The target is an SCP domain-containing protein from an unclassified Acidobacteriota bacterium, and the binder is a nanobody; each chain is numbered sequentially from its first residue.

Target: MSMERRAFELINEQRHANGLRPFEWDEDLCRMARALSGQMASQNFFNHVTPDGRDMTARAHSNGIMHWRALGENIAYNQGFDDPAGFAVERWMNSAKHRDNILNGYFTRSGIGVARSSDGRVFFTQVFITR
Starting nanobody, the first baseline: QVQLVESGGGLVQAGGSLRLSCAASRSILLFDIMGWYRQAPGKQRELVADIDSDGNTNYADSVKGRFTIARDNAKNTAYLQMNSLKPEDTAVYYCNAIRDGYSLLILWGQGTQVTVSS

Folding the sequences together gives this model.
């Protein structure tokens, strides 16, 4: 199972435990998320805004995501764990603001993107949408 | 379940006033910025006014002195008071809420039509 699918399953387990419908897997959001994780890993930054100034809304448009009522994004990285996806989700759930995105009943679809940097860090991006 | 609901739009004569309301289903203390944007047909969506959690406001030049943004944390509502309306203010007005930082969240309302007639 890929780290992307594992993180997605763990997140939907958290939603189920909290009485929420599971997120639907959205491949457009995964492409958006993979693009950011890939840039963070290759260009060595950790931010929702890329070094050339493209914010979440601009990145969504670049990935064909045009019409939405809500858009959210969680980012993380870790290094040296046997289960990088499990650790990322655990840390998001222990952060009130990151948990708020994961447990937001208004969001219906989500995507996850993972990338490794050359120094061994594993970057995770999760994007959430309500159309 | 809709997170932001606009109300108060409609048809008004030039020189008139309207007050737009944006009711949030959750505490607006969760958001760093609440704001109003507008979009006329064939134009890009533009910022009209915003207000941060400290009460600092920002206005588009075209509305300064005529429009006032406020937030009422107890009612979970942001307001846009629009006075001295002009036909060029005709647009769909959208409420926006932003939580910035480590976990990013942007919300848009569905929009409310404001039409200013001569």
């Amino acid at each position: 199972m890929s780290m992307e699918r594992r993180a997605f399953e763990l997140i939907n387990e958290q939603r189920h435990a909290n009485g929420l419908r599971p997120f639907e897997w959205d491949e457009d959001l995964c492409r958006m998320a993979r693009a950011l994780s890939g840039q963070m890993a290759s260009q060595n930054f950790f931010n929702h805004v890329t070094p050339d100034g493209r914010d979440m809304t601009a990145r969504a448009h670049s990935n064909g995501i045009m019409h939405w009522r809500a858009l959210g994004e969680n980012i993380a990285y870790n290094q040296g764990f046997d289960d990088p996806a499990g650790f990322a989700v655990e840390r998001w759930m222990n952060s009130a603001k990151h948990r708020d995105n994961i447990l937001n009943g208004y969001f219906t679809r989500s995507g996850i993107g993972v990338a490794r940097s050359s120094d061994g860090r594993v970057f995770f991006t999760q994007v959430f949408i309500t159309r | 379940q809709v997170q932001l609901v606009e109300s108060g739009g409609g048809l008004v004569q030039a020189g008139g006033s309207l007050r737009l309301s944006c009711a949030a289903s959750r505490s607006i203390l969760l958001f760093d910025i609440m704001g109003w944007y507008r979009q006329a047909p064939g134009k890009q969506r533009e910022l009209v006014a915003d207000i941060d959690s400290d009460g600092n406001t920002n206005y588009a030049d075209s509305v300064k002195g005529r429009f006032t943004i406020a937030r009422d944390n107890a009612k979970n509502t942001a307001y846009l008071q629009m006075n001295s309306l002009k036909p060029e203010d005709t647009a769909v007005y959208y409420c926006n809420a932003i939580r910035d930082g480590y976990s990013l969240l942007i919300l848009w309302g569905q929009g409310t039509q404001v039409t200013v007639s001569s």

Each effect reported here is read from the interface score of a structure prediction model, so structures and outcomes alike are computed, not measured, and whether any of these designs really binds is unknown.

The first variant carries Ile106→Leu, in CDR3 of the binder. The mutation is predicted to weaken binding. In the baseline, Ile106 packs against Met56 and Trp68 of the target, while its backbone hydrogen-bonds with the backbone of target Leu71. Leu106 keeps the backbone pairing and the Met56 contact but loses Trp68, and the neighboring binder residue Trp108 loses its own packing on Trp68 too. The likely reason is shape: leucine is just as greasy as isoleucine but branches differently, and seems to fill this spot less well. The baseline keeps Ile106.

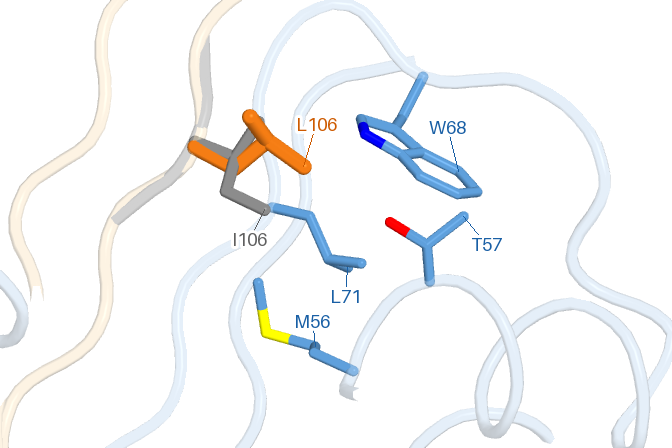
Close-up of Ile106→Leu, with the old side chain in gray, the new one in orange and target residues Met56, Thr57, Trp68 and Leu71 in blue. Throughout, dashed lines are the polar contacts of just the one model drawn; a bond that most other predictions lack is treated as absent in the text.

Next comes Arg99→Leu, near the start of CDR3. Engagement of the target by this variant is predicted to wane drastically. Arg99 does a great deal in the baseline: its side chain forms a salt bridge with target Asp100, hydrogen-bonds to target Asn101 and to the backbone of target Lys97, and packs along Lys97 and Asp100. With leucine there, the model no longer settles on a reliable placement of the binder. Leucine has neither charge nor hydrogen-bonding groups, so it probably cannot replace any of the polar contacts. Arg99 stays.

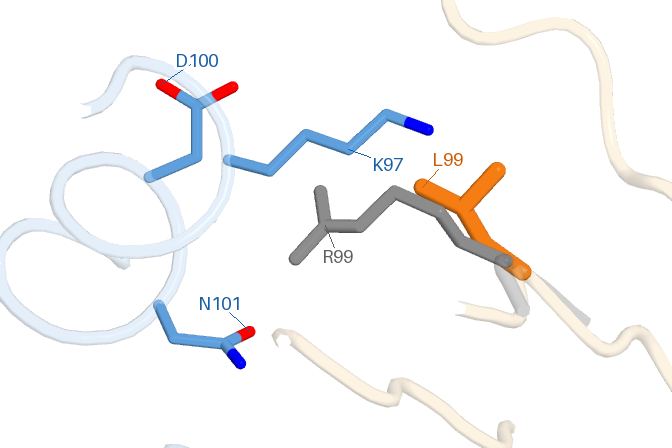
Close-up of Arg99→Leu beside target residues Lys97, Asp100 and Asn101.

Two CDR3 mutations are then made together, Gly101→Leu and Ser103→Gln. Relative to the baseline, the pair makes the nanobody a much poorer predicted binder of the target. Before the change, the backbone of Gly101 hydrogen-bonds to target His48. The Ser103 side chain hydrogen-bonds to target Asn74 and Asn101 and to the backbone of Lys97, and also packs on Lys97 and His98. Afterwards the model gives no dependable arrangement. Both new side chains are much larger than the old ones, so crowding is a reasonable suspicion, but this variant cannot say which mutation does the harm. Neither is kept.

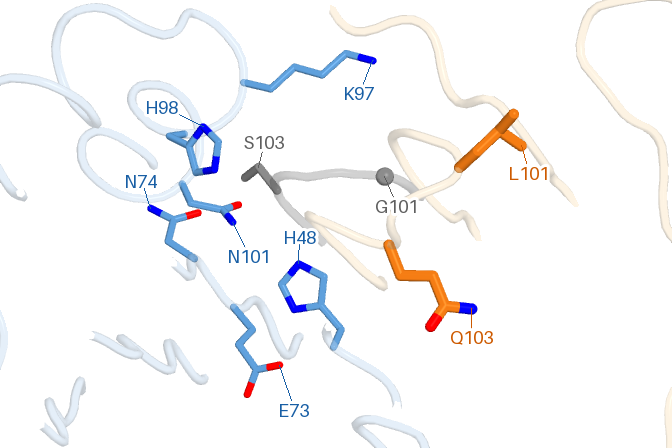
Close-up of Gly101→Leu and Ser103→Gln laid onto the earlier design's pose, with target residues His48, Glu73, Asn74, Lys97, His98 and Asn101.

Gly101→Ala tests the smallest possible enlargement at that glycine. Versus the baseline, this variant is predicted to bind worse. The backbone hydrogen bond from position 101 to target His48 is still there, so the listed contacts do not account for the drop. One possibility is that the loop relies on the freedom of a glycine, which any side chain reduces. The baseline keeps Gly101.

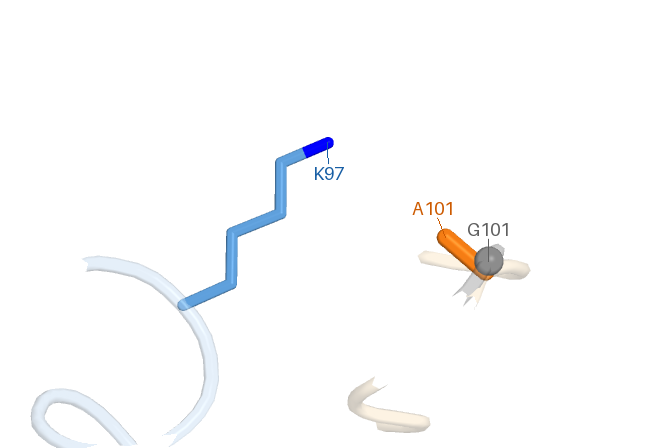
Close-up of Gly101→Ala near target residue Lys97.

Leu107→Trp changes the far end of CDR3. The interface with the target after this mutation is predicted to be less stable. Leu107 packs on target Ala70; Trp107 does the same and adds target Tyr106. Elsewhere, though, Arg26 in the binder's CDR1 loses its salt bridge with target Asp100, and binder Leu29 packs against that aspartate instead. Exchanging a charge pair for a greasy neighbor is a poor bargain for an aspartate, which may explain why the added aromatic contact does not pay. Leu107 remains in the baseline.

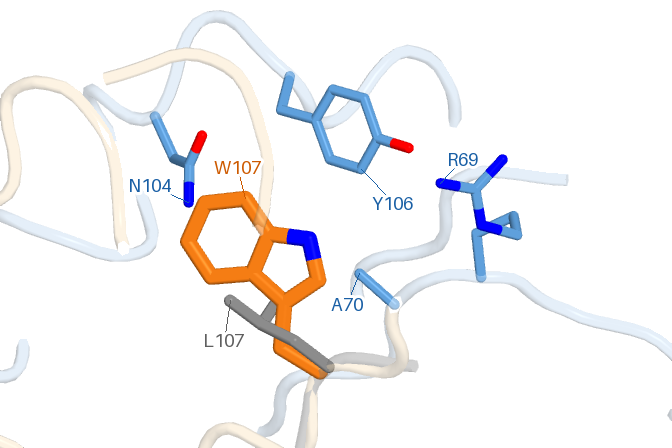
Close-up of Leu107→Trp with target residues Arg69, Ala70, Asn104 and Tyr106.

The next variant is Leu105→Asn, in the middle of the CDR3 stretch that faces the target. Per the model, binding moves sharply downward relative to the baseline. Leu105 packs on target Phe107, a contact between two greasy side chains. With asparagine the predicted placement becomes unreliable. Asparagine is smaller and polar, and so probably a weak partner for a phenylalanine ring. Leu105 is retained.

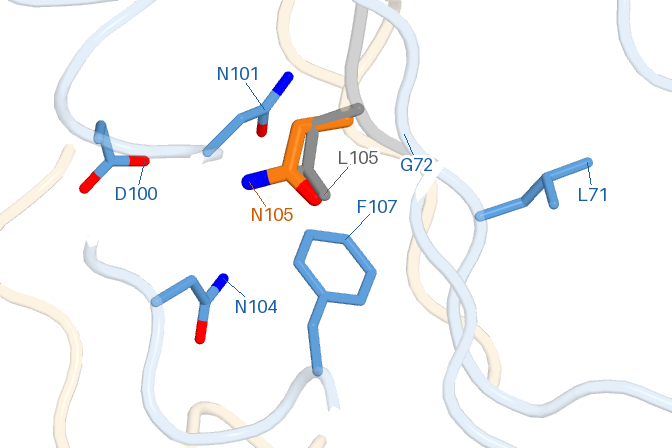
Close-up of Leu105→Asn laid onto the earlier design's pose, with target residues Leu71, Gly72, Asp100, Asn101, Asn104 and Phe107.

Gly101→His returns to the CDR3 glycine with a larger, polar ring. This mutation is predicted to weaken binding severely. The baseline's backbone hydrogen bond from Gly101 to target His48 can no longer be counted on, because the model does not place this variant with confidence. Size is the simplest explanation, since even alanine is predicted to cost something here. Gly101 stays in place.

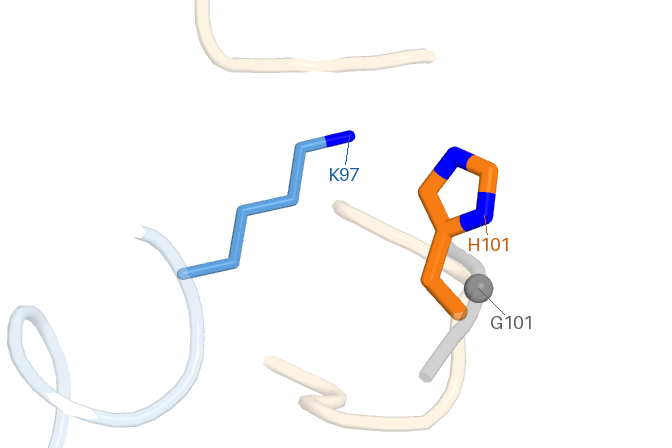
Close-up of Gly101→His near target residue Lys97.

Leu107→Gln puts a polar, uncharged side chain at the end of CDR3. Engagement of the target by this variant is predicted to wane. Gln107 keeps the packing on target Ala70 that Leu107 provides and also reaches target Tyr106, so on paper it gains a contact. The contacts therefore do not explain the loss; they do show that touching Tyr106 is not enough by itself. Leu107 is kept.

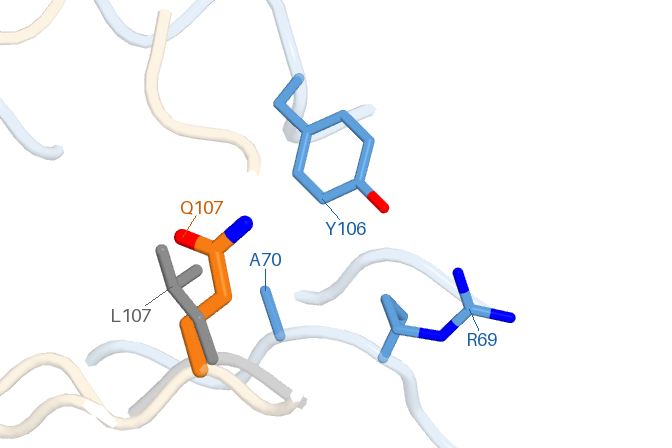
Close-up of Leu107→Gln with target residues Arg69, Ala70 and Tyr106.

Ser103→Tyr swaps a small CDR3 residue for a large aromatic one. Relative to the baseline, it makes the nanobody a far poorer binder of the target, by prediction. Ser103 hydrogen-bonds through its side chain to target Asn74, Asn101 and the Lys97 backbone, while packing on Lys97 and His98. None of this survives in a trustworthy model of the variant. Tyrosine also carries a hydroxyl, so bulk rather than lost polarity is the likelier problem. Ser103 stays.

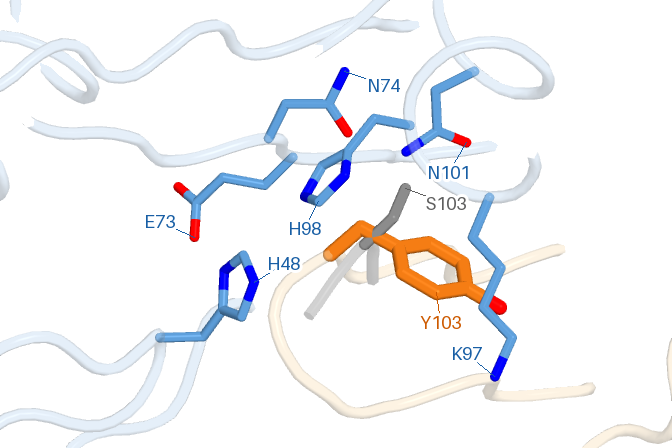
Close-up of Ser103→Tyr with target residues His48, Glu73, Asn74, Lys97, His98 and Asn101.

Another double variant joins Tyr102→Phe and Leu107→Ile, both in CDR3. Versus the baseline, it is predicted to bind about equally well. The backbone of residue 102 hydrogen-bonds to target His48 and His98 before and after, and Phe102 adds packing on target Phe46 and Ile75. Ile107 still packs on target Ala70. At the binder's N-terminal end, Val2 now packs on target Tyr106 and Gln3 hydrogen-bonds to target Asn104. These gains bring no clear predicted benefit, and one mutation could be masking the other. Neither is carried forward.

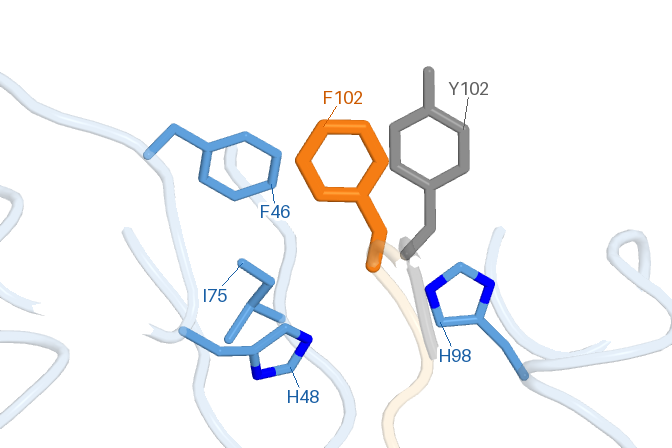
Close-up of Tyr102→Phe with target residues Phe46, His48, Ile75 and His98.

Gly101→Tyr places a large aromatic side chain at the glycine position. The interface with the target after this mutation is predicted to be less stable. The backbone hydrogen bond to target His48 disappears, leaving only marginal contact with His48 and Lys97. The bulk of tyrosine probably disturbs the close approach that glycine allows. The baseline still has Gly101.

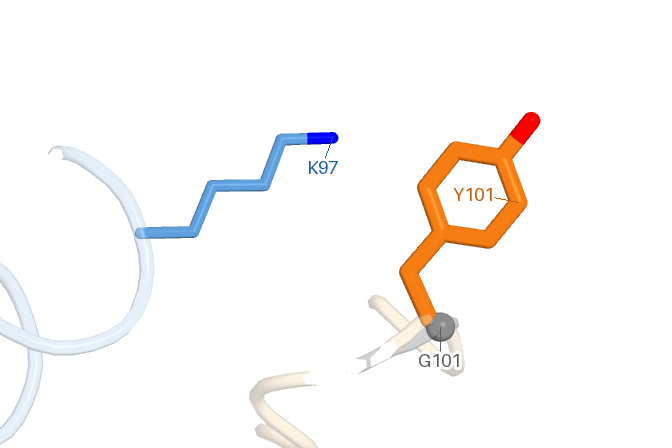
Close-up of Gly101→Tyr near target residue Lys97.

Arg99→Tyr and Ile106→Trp are then combined, altering both ends of the CDR3 contact. Per the model, binding moves steeply downward relative to the baseline. Arg99 supplies the salt bridge to target Asp100 and the hydrogen bonds around Lys97 and Asn101; Ile106 supplies packing on Met56 and Trp68 and the backbone pairing with Leu71. The model holds no firm placement once both are replaced. Losing the arginine's positive charge is one plausible cause, though the two effects cannot be separated. Both original residues stay.

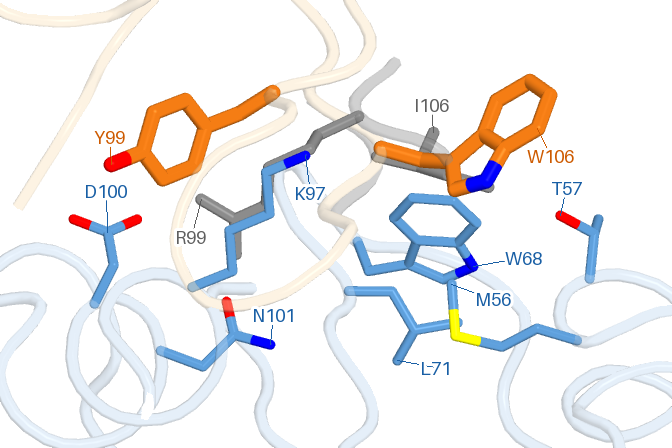
Close-up of Arg99→Tyr and Ile106→Trp laid onto the earlier design's pose, with target residues Met56, Thr57, Trp68, Leu71, Lys97, Asp100 and Asn101.

Leu105→Arg brings a long, positively charged side chain to the spot facing target Phe107. The mutation is predicted to weaken binding heavily. The packing of Leu105 on Phe107 is not replaced by anything the model can place reliably. A charged group is probably unwelcome where a greasy contact is needed, in keeping with the result for asparagine. Leu105 remains.

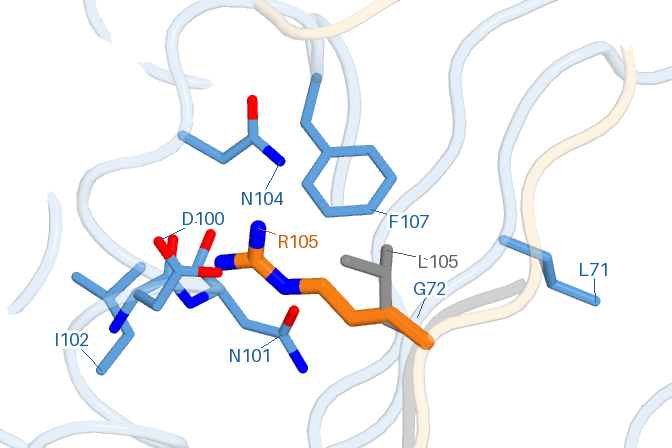
Close-up of Leu105→Arg laid onto the earlier design's pose, with target residues Leu71, Gly72, Asp100, Asn101, Ile102, Asn104 and Phe107.

Tyr102→Leu revisits the CDR3 position whose backbone bonds to two target histidines. Engagement of the target by this variant is predicted to intensify. The backbone hydrogen bonds to His48 and His98 persist, and the side chain, which makes no listed contact as tyrosine, now packs on target Phe46. A greasy side chain beside a phenylalanine is a sensible match and may account for the gain. Leu102 enters the baseline.

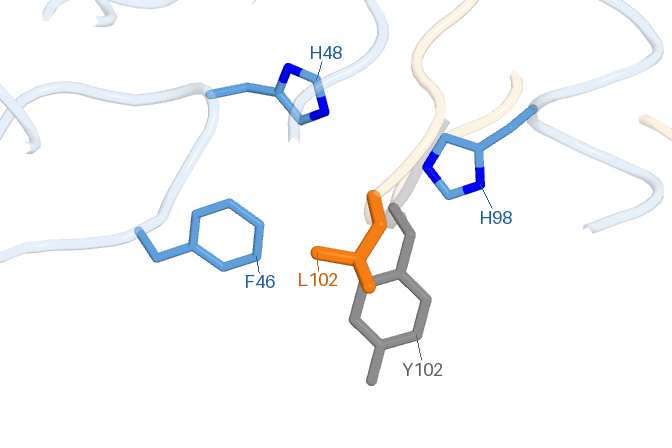
Close-up of Tyr102→Leu with target residues Phe46, His48 and His98.

On that new baseline, Leu107→Tyr is tried. Relative to it, the mutation makes the nanobody a better predicted binder of the target. Tyr107 retains the packing on target Ala70, adds target Tyr106, and forms a hydrogen bond to target Asn104. That hydrogen bond is what the tryptophan and glutamine variants lack, so tyrosine's pairing of an aromatic ring with a hydroxyl probably suits this spot. The baseline now has Leu102 and Tyr107.

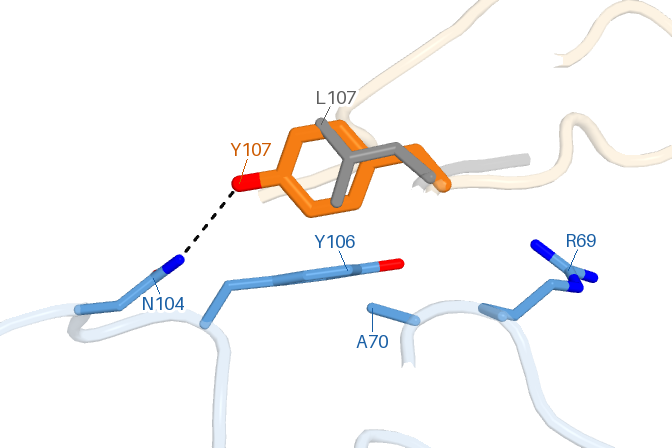
Close-up of Leu107→Tyr with target residues Arg69, Ala70, Asn104 and Tyr106.

Ile33→Arg in CDR1 and Leu104→Asn in CDR3 arrive together. Versus the baseline, this variant is predicted to bind better. Residue 33 has no steady contact with the target either before or after. Asn104 keeps everything Leu104 has: packing on target His48 and Met56, backbone pairing with Glu73, and a backbone hydrogen bond to Asn101. The contacts thus leave the gain unexplained, and it cannot be assigned to either mutation. Both Arg33 and Asn104 join the baseline.

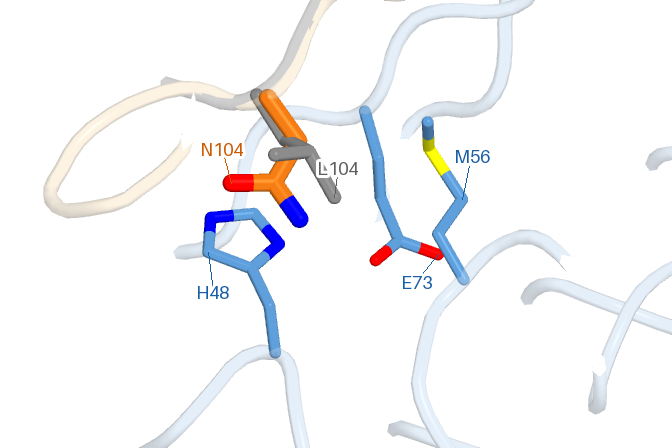
Close-up of Leu104→Asn with target residues His48, Met56 and Glu73.

The next variant pairs Leu105→Trp with Tyr107→Leu, which restores the starting residue at 107. The interface with the target after these changes is predicted to be far less stable. At stake are the packing of Leu105 on target Phe107 and the contacts of Tyr107 with Ala70, Tyr106 and Asn104, and the model no longer positions the binder dependably. Leu107 is tolerated in earlier baselines, so the oversized tryptophan is the stronger suspect, but the pair does not prove it. Both mutations are dropped.

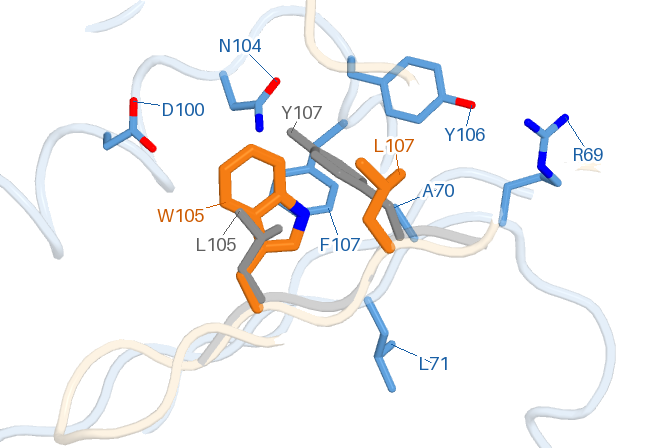
Close-up of Leu105→Trp and Tyr107→Leu with target residues Arg69, Ala70, Leu71, Asp100, Asn104, Tyr106 and Phe107.

The best design overall is therefore the baseline with Arg33, Leu102, Asn104 and Tyr107, predicted to bind far better than the starting nanobody.

Final design: QVQLVESGGGLVQAGGSLRLSCAASRSILLFDRMGWYRQAPGKQRELVADIDSDGNTNYADSVKGRFTIARDNAKNTAYLQMNSLKPEDTAVYYCNAIRDGLSNLIYWGQGTQVTVSS

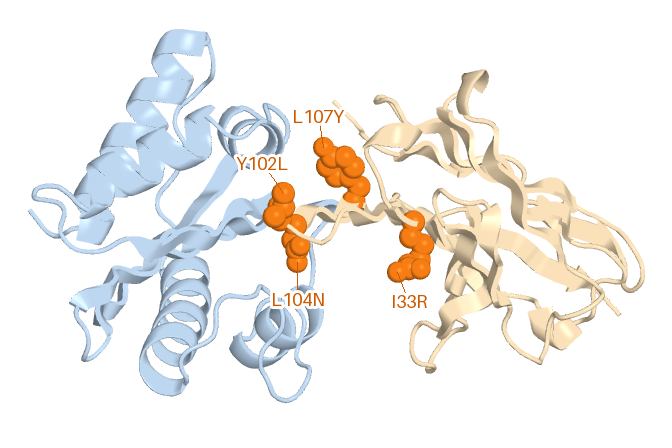
The whole final complex, with the target in pale blue, the binder in pale orange and the side chains that differ from the start as orange spheres.

For this target, the predictions favor a nanobody whose CDR3 carries most of the interface, running along the target strand from Arg69 to Asn74 and meeting the helix residues Lys97 to Asn101. Position 99 calls for arginine, which answers Asp100 with charge and bonds around Lys97 and Asn101; leucine fails there, and tyrosine fails in company with another change. Arg26 adds a second salt bridge to Asp100 that is worth protecting. Position 101 should stay glycine, as every replacement tried is predicted to do harm, alanine included. Position 103 favors the small, polar serine: tyrosine is strongly disfavored, and glutamine fails alongside a change at 101.

Position 105 needs a greasy side chain of leucine's size against Phe107. Asparagine and arginine are both poor choices, and tryptophan is doubtful. Isoleucine is the best residue seen at 106, between Met56 and Trp68. At 107, tyrosine stands out for combining ring contact with a hydrogen bond to Asn104, whereas tryptophan and glutamine touch Tyr106 without any predicted benefit. Leucine is favored at 102, although its packing on Phe46 is absent from the final model's contacts, so that explanation stays tentative. Arg33 and Asn104 are worth keeping as a pair until each is tested alone.